Nanobody variants against a DUF6448 family protein from Enterobacteriaceae

Target sequence: MVRIHREAEGASFTGVKSAGHIPVIVQEADAALRTNSVDSLVAKVTANIEHAIREKFTKAELSKQQANQSVKQGREYVKDYIHYIHFVEEINKMAEGRAPDTEHQH

Starting nanobody, numbered sequentially along the chain: EVQLVESGGGLVEAGGSLRLSCVASGLTDRIVFMAWFRQVPGQEREFVSHIIVPGGITYYADSVKGRFTISRDNAKNAMYLQMNELKPDDTAVYYCAADDPDIKDTDDELDFRFWGQGTQVTVSS

The two are predicted to dock like this:
Amino acid sequence: MVRIHREAEGASFTGVKSAGHIPVIVQEADAALRTNSVDSLVAKVTANIEHAIREKFTKAELSKQQANQSVKQGREYVKDYIHYIHFVEEINKMAEGRAPDTEHQH
Amino acid sequence: EVQLVESGGGLVEAGGSLRLSCVASGLTDRIVFMAWFRQVPGQEREFVSHIIVPGGITYYADSVKGRFTISRDNAKNAMYLQMNELKPDDTAVYYCAADDPDIKDTDDELDFRFWGQGTQVTVSS
């Protein structure tokens, strides 16, 4: 089935961009519904989450190893620790169907 | 808001020991980084030791390494500095400092959000 470029303008009144500005991930989610198959979307999203968690964990683990060398390196570990914990907590809350925790936003 | 109160200072002979305490009150569940500094009148504050709450990671200035031990009691929201083999050069006002998760990216070792009022340690020769 060929997707016609001109259909995007019939969307919502707010927050929806003109045709050609729909995020790729939204296009893929719509396509999954049209094809009745979500396997590719699930694989992509879970891989992105896995990569992000592993990246933040690795960064925190590396900075932890240096945190006993100076005040500055201790601060770097605390920053990396907070980024790691906050990401894991927020992703888990979203997956459980809860609203994102905004109390850490500053 | 966090408030820090130091105690345990005093007069001690060289070679003696003291244990300093820092008790935190207020929104203390957000504290992730705690430190001891000291200051001699007319000099800048000098780093002594820190403890990072997640993981219990400690660091010491070279001048105190092996003689001082930093520790924390999470149940009492307290941090301690065990000072052994004290020297006249350890004479100073000792300050407790702490930061929470909103730590700024800074190169200034003295840029801590919360500070105590200090406790005097005097080591006689």

All structures, and all verdicts on whether an edit helps binding, are computed rather than measured.

1. Is T58S, in the nanobody's CDR2, likely to strengthen binding? Result: No, it is probably neutral. Threonine and serine both only graze the target's N68, so the lost methyl group seems to contribute little. The starting nanobody remains the best design so far.

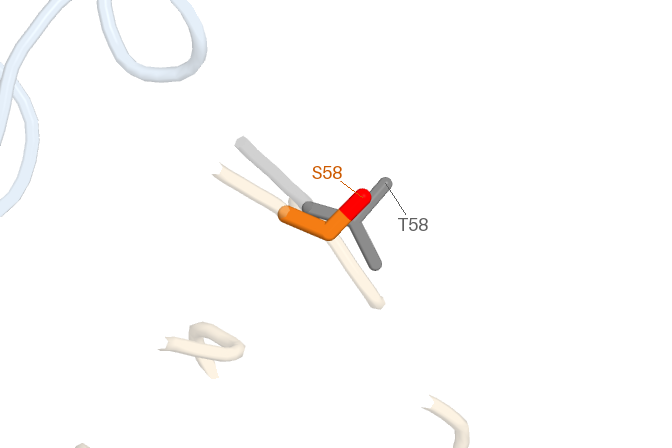
T58S, with no target residue near enough to draw; in close-ups the old side chain is gray, the new one orange and target residues blue. Only one of the repeated predictions is pictured each time, with dashes for its possible hydrogen bonds; the text counts only contacts that most of the models share.

2. Would I57A in CDR2 with D111N in CDR3 be expected to mature affinity? Result: No, predicted affinity erodes, and the pair is dropped. I57 lies against the target's K64, A67, N68 and Y77, while D111 hydrogen-bonds through its backbone to the target's R75. The variant cannot be placed reliably. Alanine plausibly leaves that broad patch uncovered, but the lost charge at 111 may also matter.

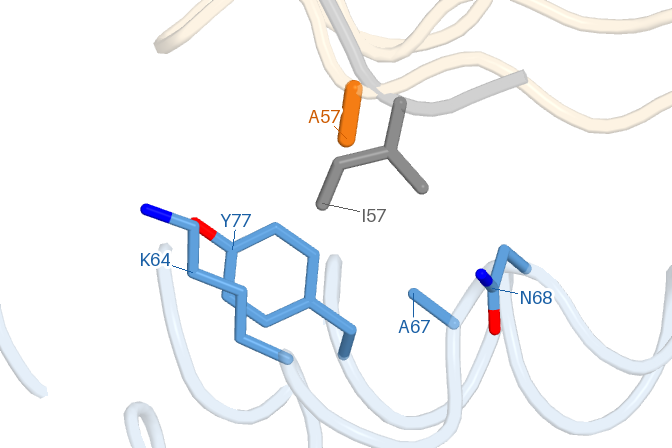
I57A with target residues K64, A67, N68 and Y77.

3. Is the CDR2 variant P54Y, T58F predicted to improve on the best design so far? Result: No, it is a step backward and is set aside. P54 rests on the target's Y81, and T58 skims its N68. With two added aromatic rings, the binding arrangement becomes uncertain. Crowding is possible, though neither edit can be blamed individually.

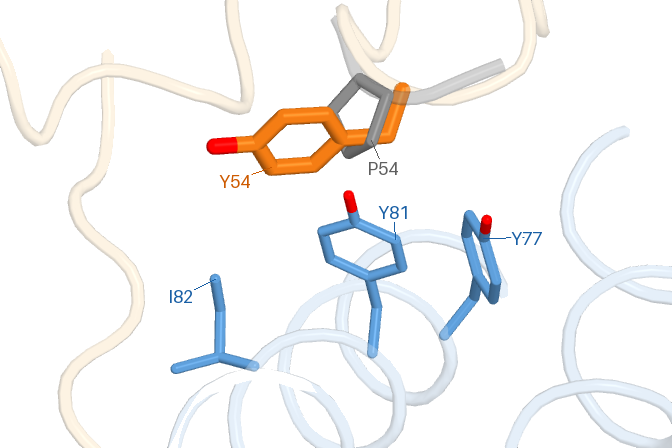
P54Y with target residues Y77, Y81 and I82.

4. Which way does predicted affinity move with I52K in CDR2? Result: Sharply downward, so I52 stays. Isoleucine fits against the target's G74, Y77 and V78, a largely nonpolar helix surface. The lysine variant yields no dependable complex, perhaps because a long, charged side chain is costly to bury there.

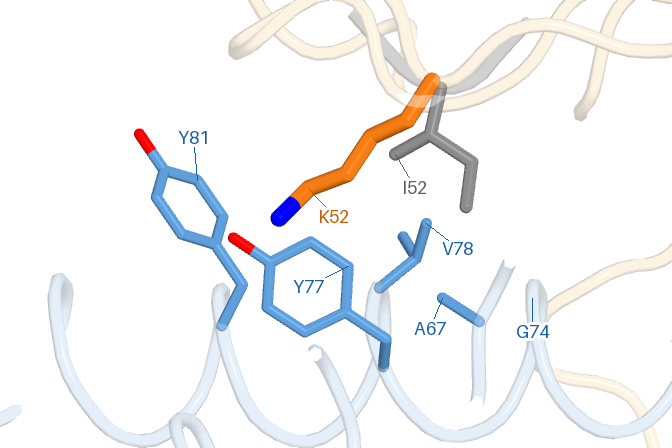
I52K, laid onto the earlier design's pose, with target residues A67, G74, Y77, V78 and Y81.

5. Imagine the best design so far with P54Y in CDR2 and P101N in CDR3. How would its affinity compare? Result: It is predicted to be comparable, and the pair is not adopted. Y54 keeps proline's contact with the target's Y81, but N101 only brushes the target's I82, which P101 sat against. The nanobody's I103 picks up target K79 and I82, while its D107 loses a salt bridge to K72. Tyrosine can thus fit at 54, which casts suspicion on T58F in variant 3 without isolating it.

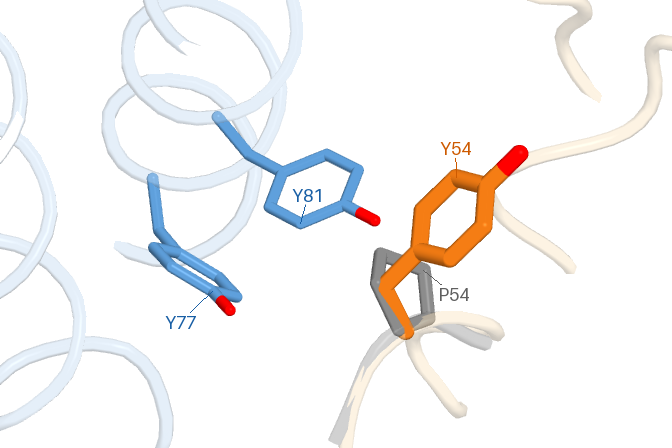
P54Y with target residues Y77 and Y81.

6. Is Y59I in CDR2 likely to strengthen binding? Result: No, it probably weakens it, and Y59 is retained. Tyrosine covers the target's N68, Q69 and S70 loop and hydrogen-bonds to the Q69 backbone. The isoleucine variant's placement is unresolved, but its side chain cannot hydrogen-bond and likely suits this polar loop poorly.

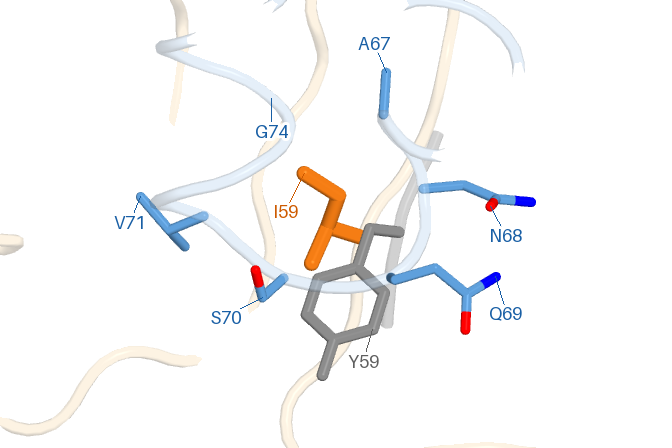
Y59I with target residues A67, N68, Q69, S70, V71 and G74.

7. Would F33Y in CDR1 with Y59H in CDR2 count as affinity-maturing? Result: No, predicted affinity stays flat, and neither edit is kept. Y33 preserves phenylalanine's contacts with the target's V71 and R75, adding V78 and a hydrogen bond to the V71 backbone. H59 covers the same target loop as tyrosine, bonding to the backbone of N68 as well as Q69. A polar ring seems sufficient at 59, and extra hydrogen bonds need not pay, since they replace bonds to water.

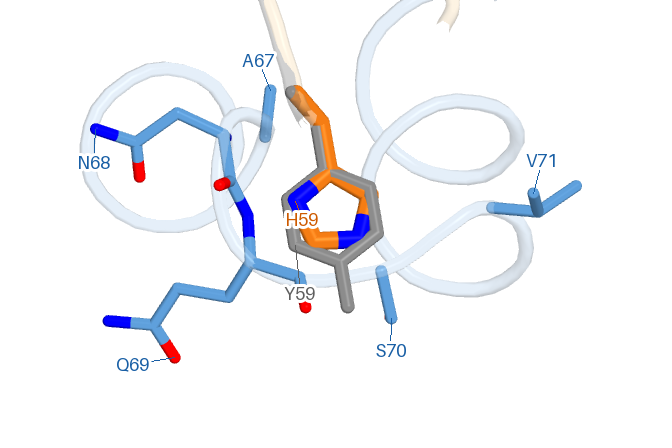
Y59H with target residues A67, N68, Q69, S70 and V71.

8. Is the CDR2 variant I52F predicted to be an improvement? Result: No, it is a large step backward and is discarded. No trustworthy complex emerges. Phenylalanine is nonpolar like isoleucine, so the likely problem is fitting its ring against the target's G74, Y77 and V78. Limited room could also explain the lysine result.

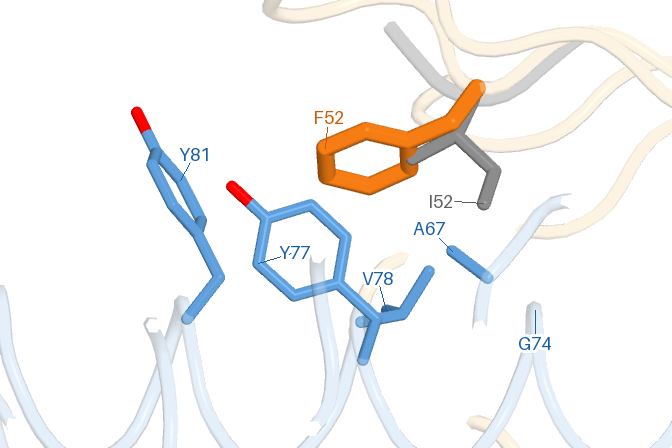
I52F with target residues A67, G74, Y77, V78 and Y81.

9. Which way does predicted affinity move with I52A in CDR2 and D108S in CDR3? Result: It stays put, as does the best design so far. A52 keeps only Y77 of isoleucine's target partners. The nanobody's P54 gains packing and a backbone hydrogen bond with Y77, while I57 loses touch with it. S108 preserves aspartate's bond to the target's R75, which uses the nanobody backbone. Position 52 appears to tolerate shrinking better than enlargement.

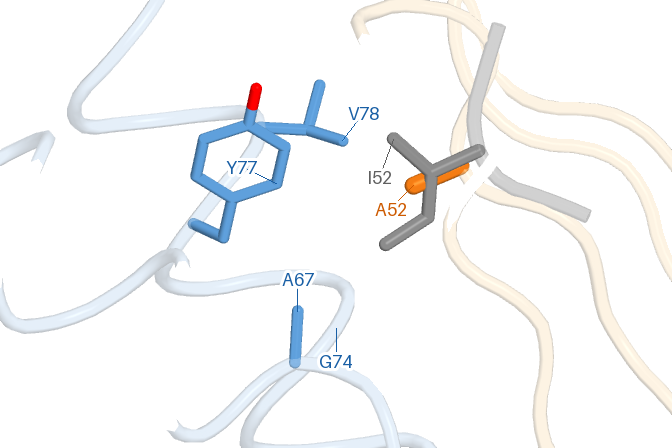
I52A with target residues A67, G74, Y77 and V78.

10. Suppose the best design so far carries V32S in CDR1 and F112S in CDR3. How would its affinity compare? Result: It is predicted to be lower, so both edits are dropped. V32 meets the target's V78, and F112 its V71. The serines probably give up useful nonpolar contact, but the variant's position is uncertain and the two effects cannot be separated.

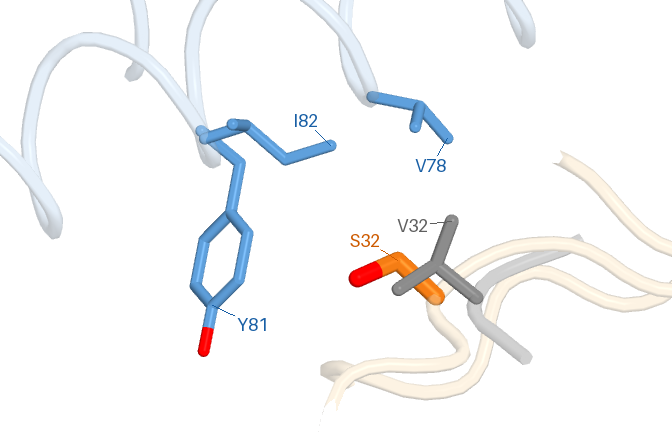
V32S with target residues V78, Y81 and I82.

11. Are P101I and K104E, both in CDR3, likely to strengthen binding together? Result: Yes, likely, and this becomes the best design so far. Where proline meets only the target's I82, I101 also reaches I85 and H86 and hydrogen-bonds to H86 through its backbone. Neither residue at 104 has a stable target partner. The nanobody's R30 gains a salt bridge to target E89, and V32 shifts from target V78 to Y81 and I82. F33 leaves target V71, and D107 loses its bridge to K72. Wider nonpolar coverage by I101 is a plausible cause, but K104E may contribute.

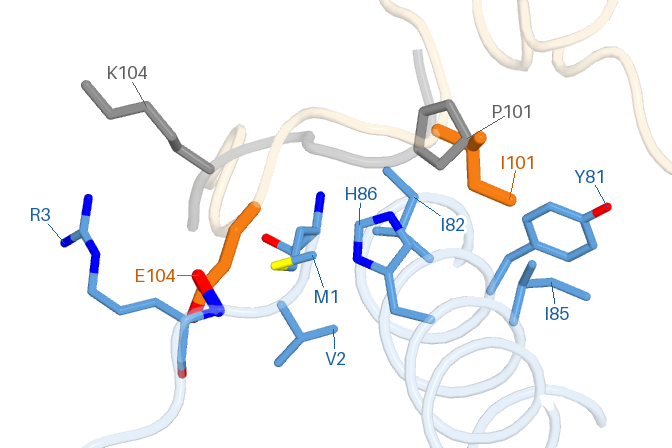
P101I and K104E, with the old binder laid onto the new pose, near target residues including I82, I85 and H86.

12. Would I57M in CDR2 with E104Y in CDR3 be expected to mature affinity? Result: No, predicted affinity erodes severely, and the pair is rejected. M57 keeps the target's K64 and Y77 but loses A67 and N68, while position 104 still makes no lasting contact. The nanobody's V32 and H50 gain target V78 and V71 respectively, but R30 loses its bridge to E89. Unbranched methionine may fill isoleucine's site poorly.

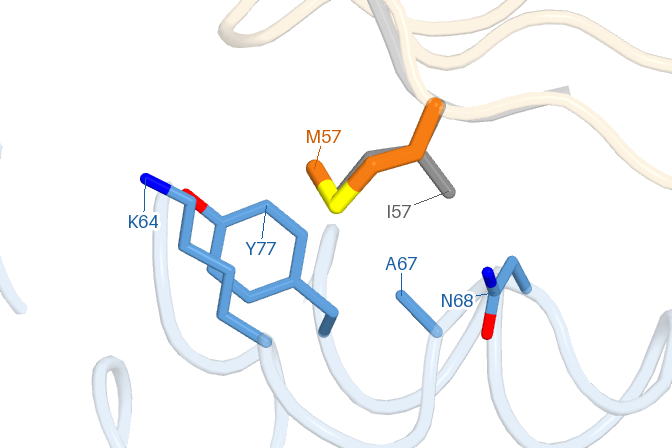
I57M with target residues K64, A67, N68 and Y77.

13. Is I57M with E104R predicted to improve on the best design so far? Result: No, it is a large step backward and is not kept. M57 again loses the target's A67 and N68, and R104 finds no regular partner. The nanobody's H50 and I103 gain target V71 and I82 respectively, but R30 again parts from E89. Both this variant and the previous one introduce M57 and remove E104, so either change could be responsible.

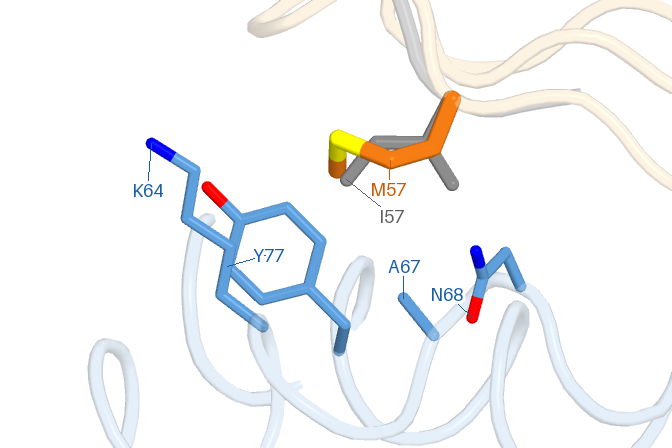
I57M with target residues K64, A67, N68 and Y77.

14. Which way does predicted affinity move with R30S in CDR1? Result: Downward, so R30 stays. Short, uncharged serine cannot replace arginine's salt bridge to the target's E89. New contacts from the nanobody's V32 to target V78, and from T106 to target R75, do not compensate. This single edit suggests that the charge pair is useful.

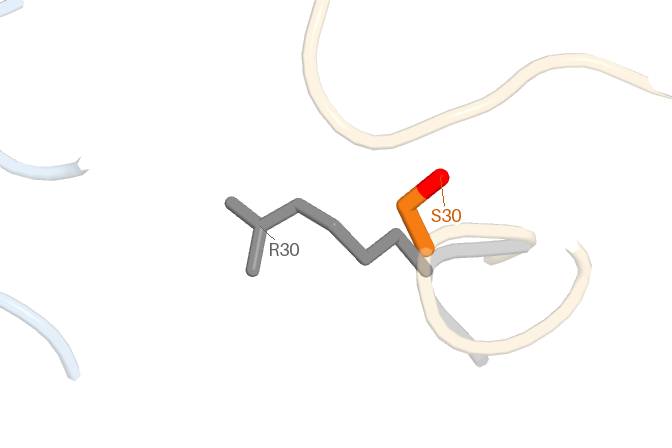
R30S, with the old binder laid onto the new pose and no target residue near enough to draw.

15. Imagine a version differing from the best design so far only by D100I in CDR3. How would its affinity compare? Result: It is predicted to be much lower, and D100 is retained. Aspartate just grazes the target's I82, and isoleucine makes no persistent contact. The nanobody's I101 loses its hydrogen bond to target H86 and F112 leaves target R75, although H50 gains V71. D100 may therefore help shape the loop that presents these residues.

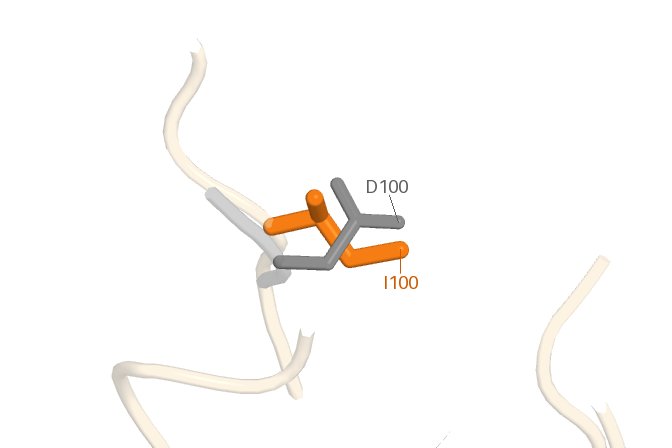
D100I, with the old binder laid onto the new pose and no target residue near enough to draw.

16. Is F33M in CDR1 likely to strengthen binding? Result: Yes, likely, and it joins P101I and K104E in the best design so far. Methionine lies against the target's R75 and V78, just as phenylalanine does. The nanobody's H50 gains target V71, while V32 loses I82. The flexible side chain may fit more comfortably, but the contacts do not clearly explain the gain.

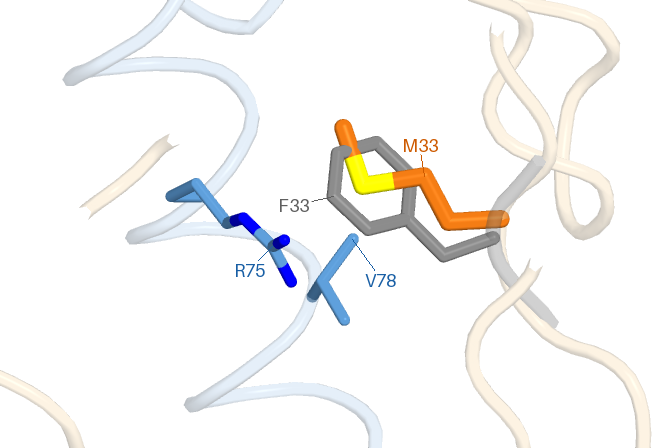
F33M with target residues R75 and V78.

17. Would D102P in CDR3 count as affinity-maturing? Result: No, predicted affinity erodes steeply, and the edit is dropped. Aspartate lightly touches the target's H86, whereas proline meets its terminal H106. The nanobody's R30, V32 and Y59 lose target E89, Y81 and V71 respectively, while Y59, I103 and T106 gain target N68, V78 and R75. Proline's rigid backbone may reshape CDR3 and shift the whole interface.

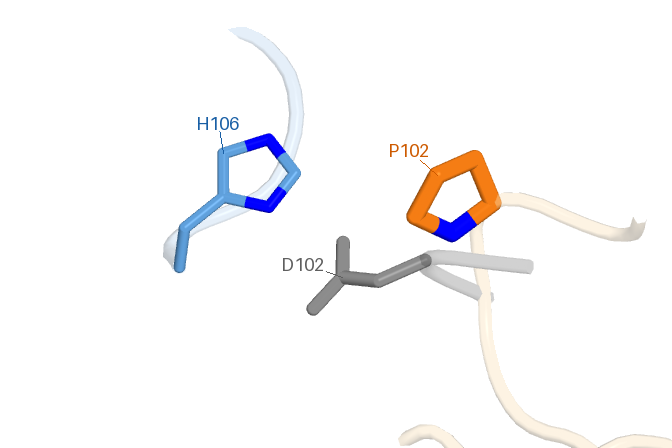
D102P, with the old binder laid onto the new pose, and target residue H106.

The best design overall is variant 16, carrying F33M, P101I and K104E. It is predicted to bind far better than the start, with moderate confidence in the modelled interface.

Final sequence: EVQLVESGGGLVEAGGSLRLSCVASGLTDRIVMMAWFRQVPGQEREFVSHIIVPGGITYYADSVKGRFTISRDNAKNAMYLQMNELKPDDTAVYYCAADDIDIEDTDDELDFRFWGQGTQVTVSS

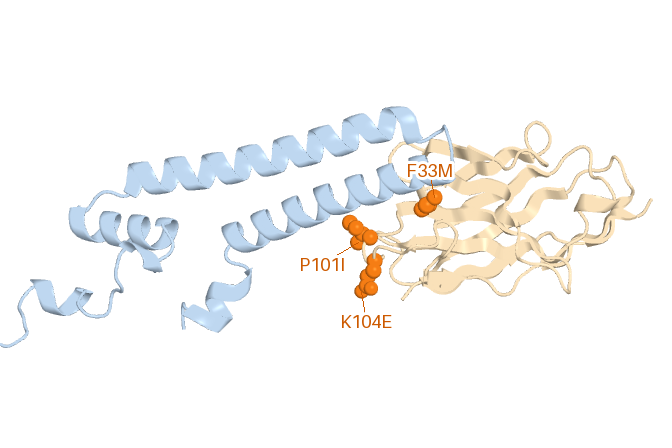
The final complex, with the target pale blue, the nanobody pale orange and side chains that differ from the start as orange spheres.

The predictions favor a binder that covers the target's helical surface with well-fitted nonpolar side chains. On the nanobody, these are V32 on target V78 and Y81, M33 on R75 and V78, I52 on G74, Y77 and V78, I57 on K64, A67, N68 and Y77, and I101 on I82, I85 and H86. The nanobody's F47 and H50 cover target V71, and F112 lies on R75.

Polar partners complete the modelled interface: nanobody R30 for target E89, D99 for target R75, and a polar ring such as tyrosine or histidine at 59 for the target loop around Q69. The predictions disfavor long or bulky residues at 52, isoleucine at 59 or 100, serine at 30 and proline at 102. They also argue for keeping I57, E104 and the V32 and F112 pair, although these are only ever changed alongside another edit.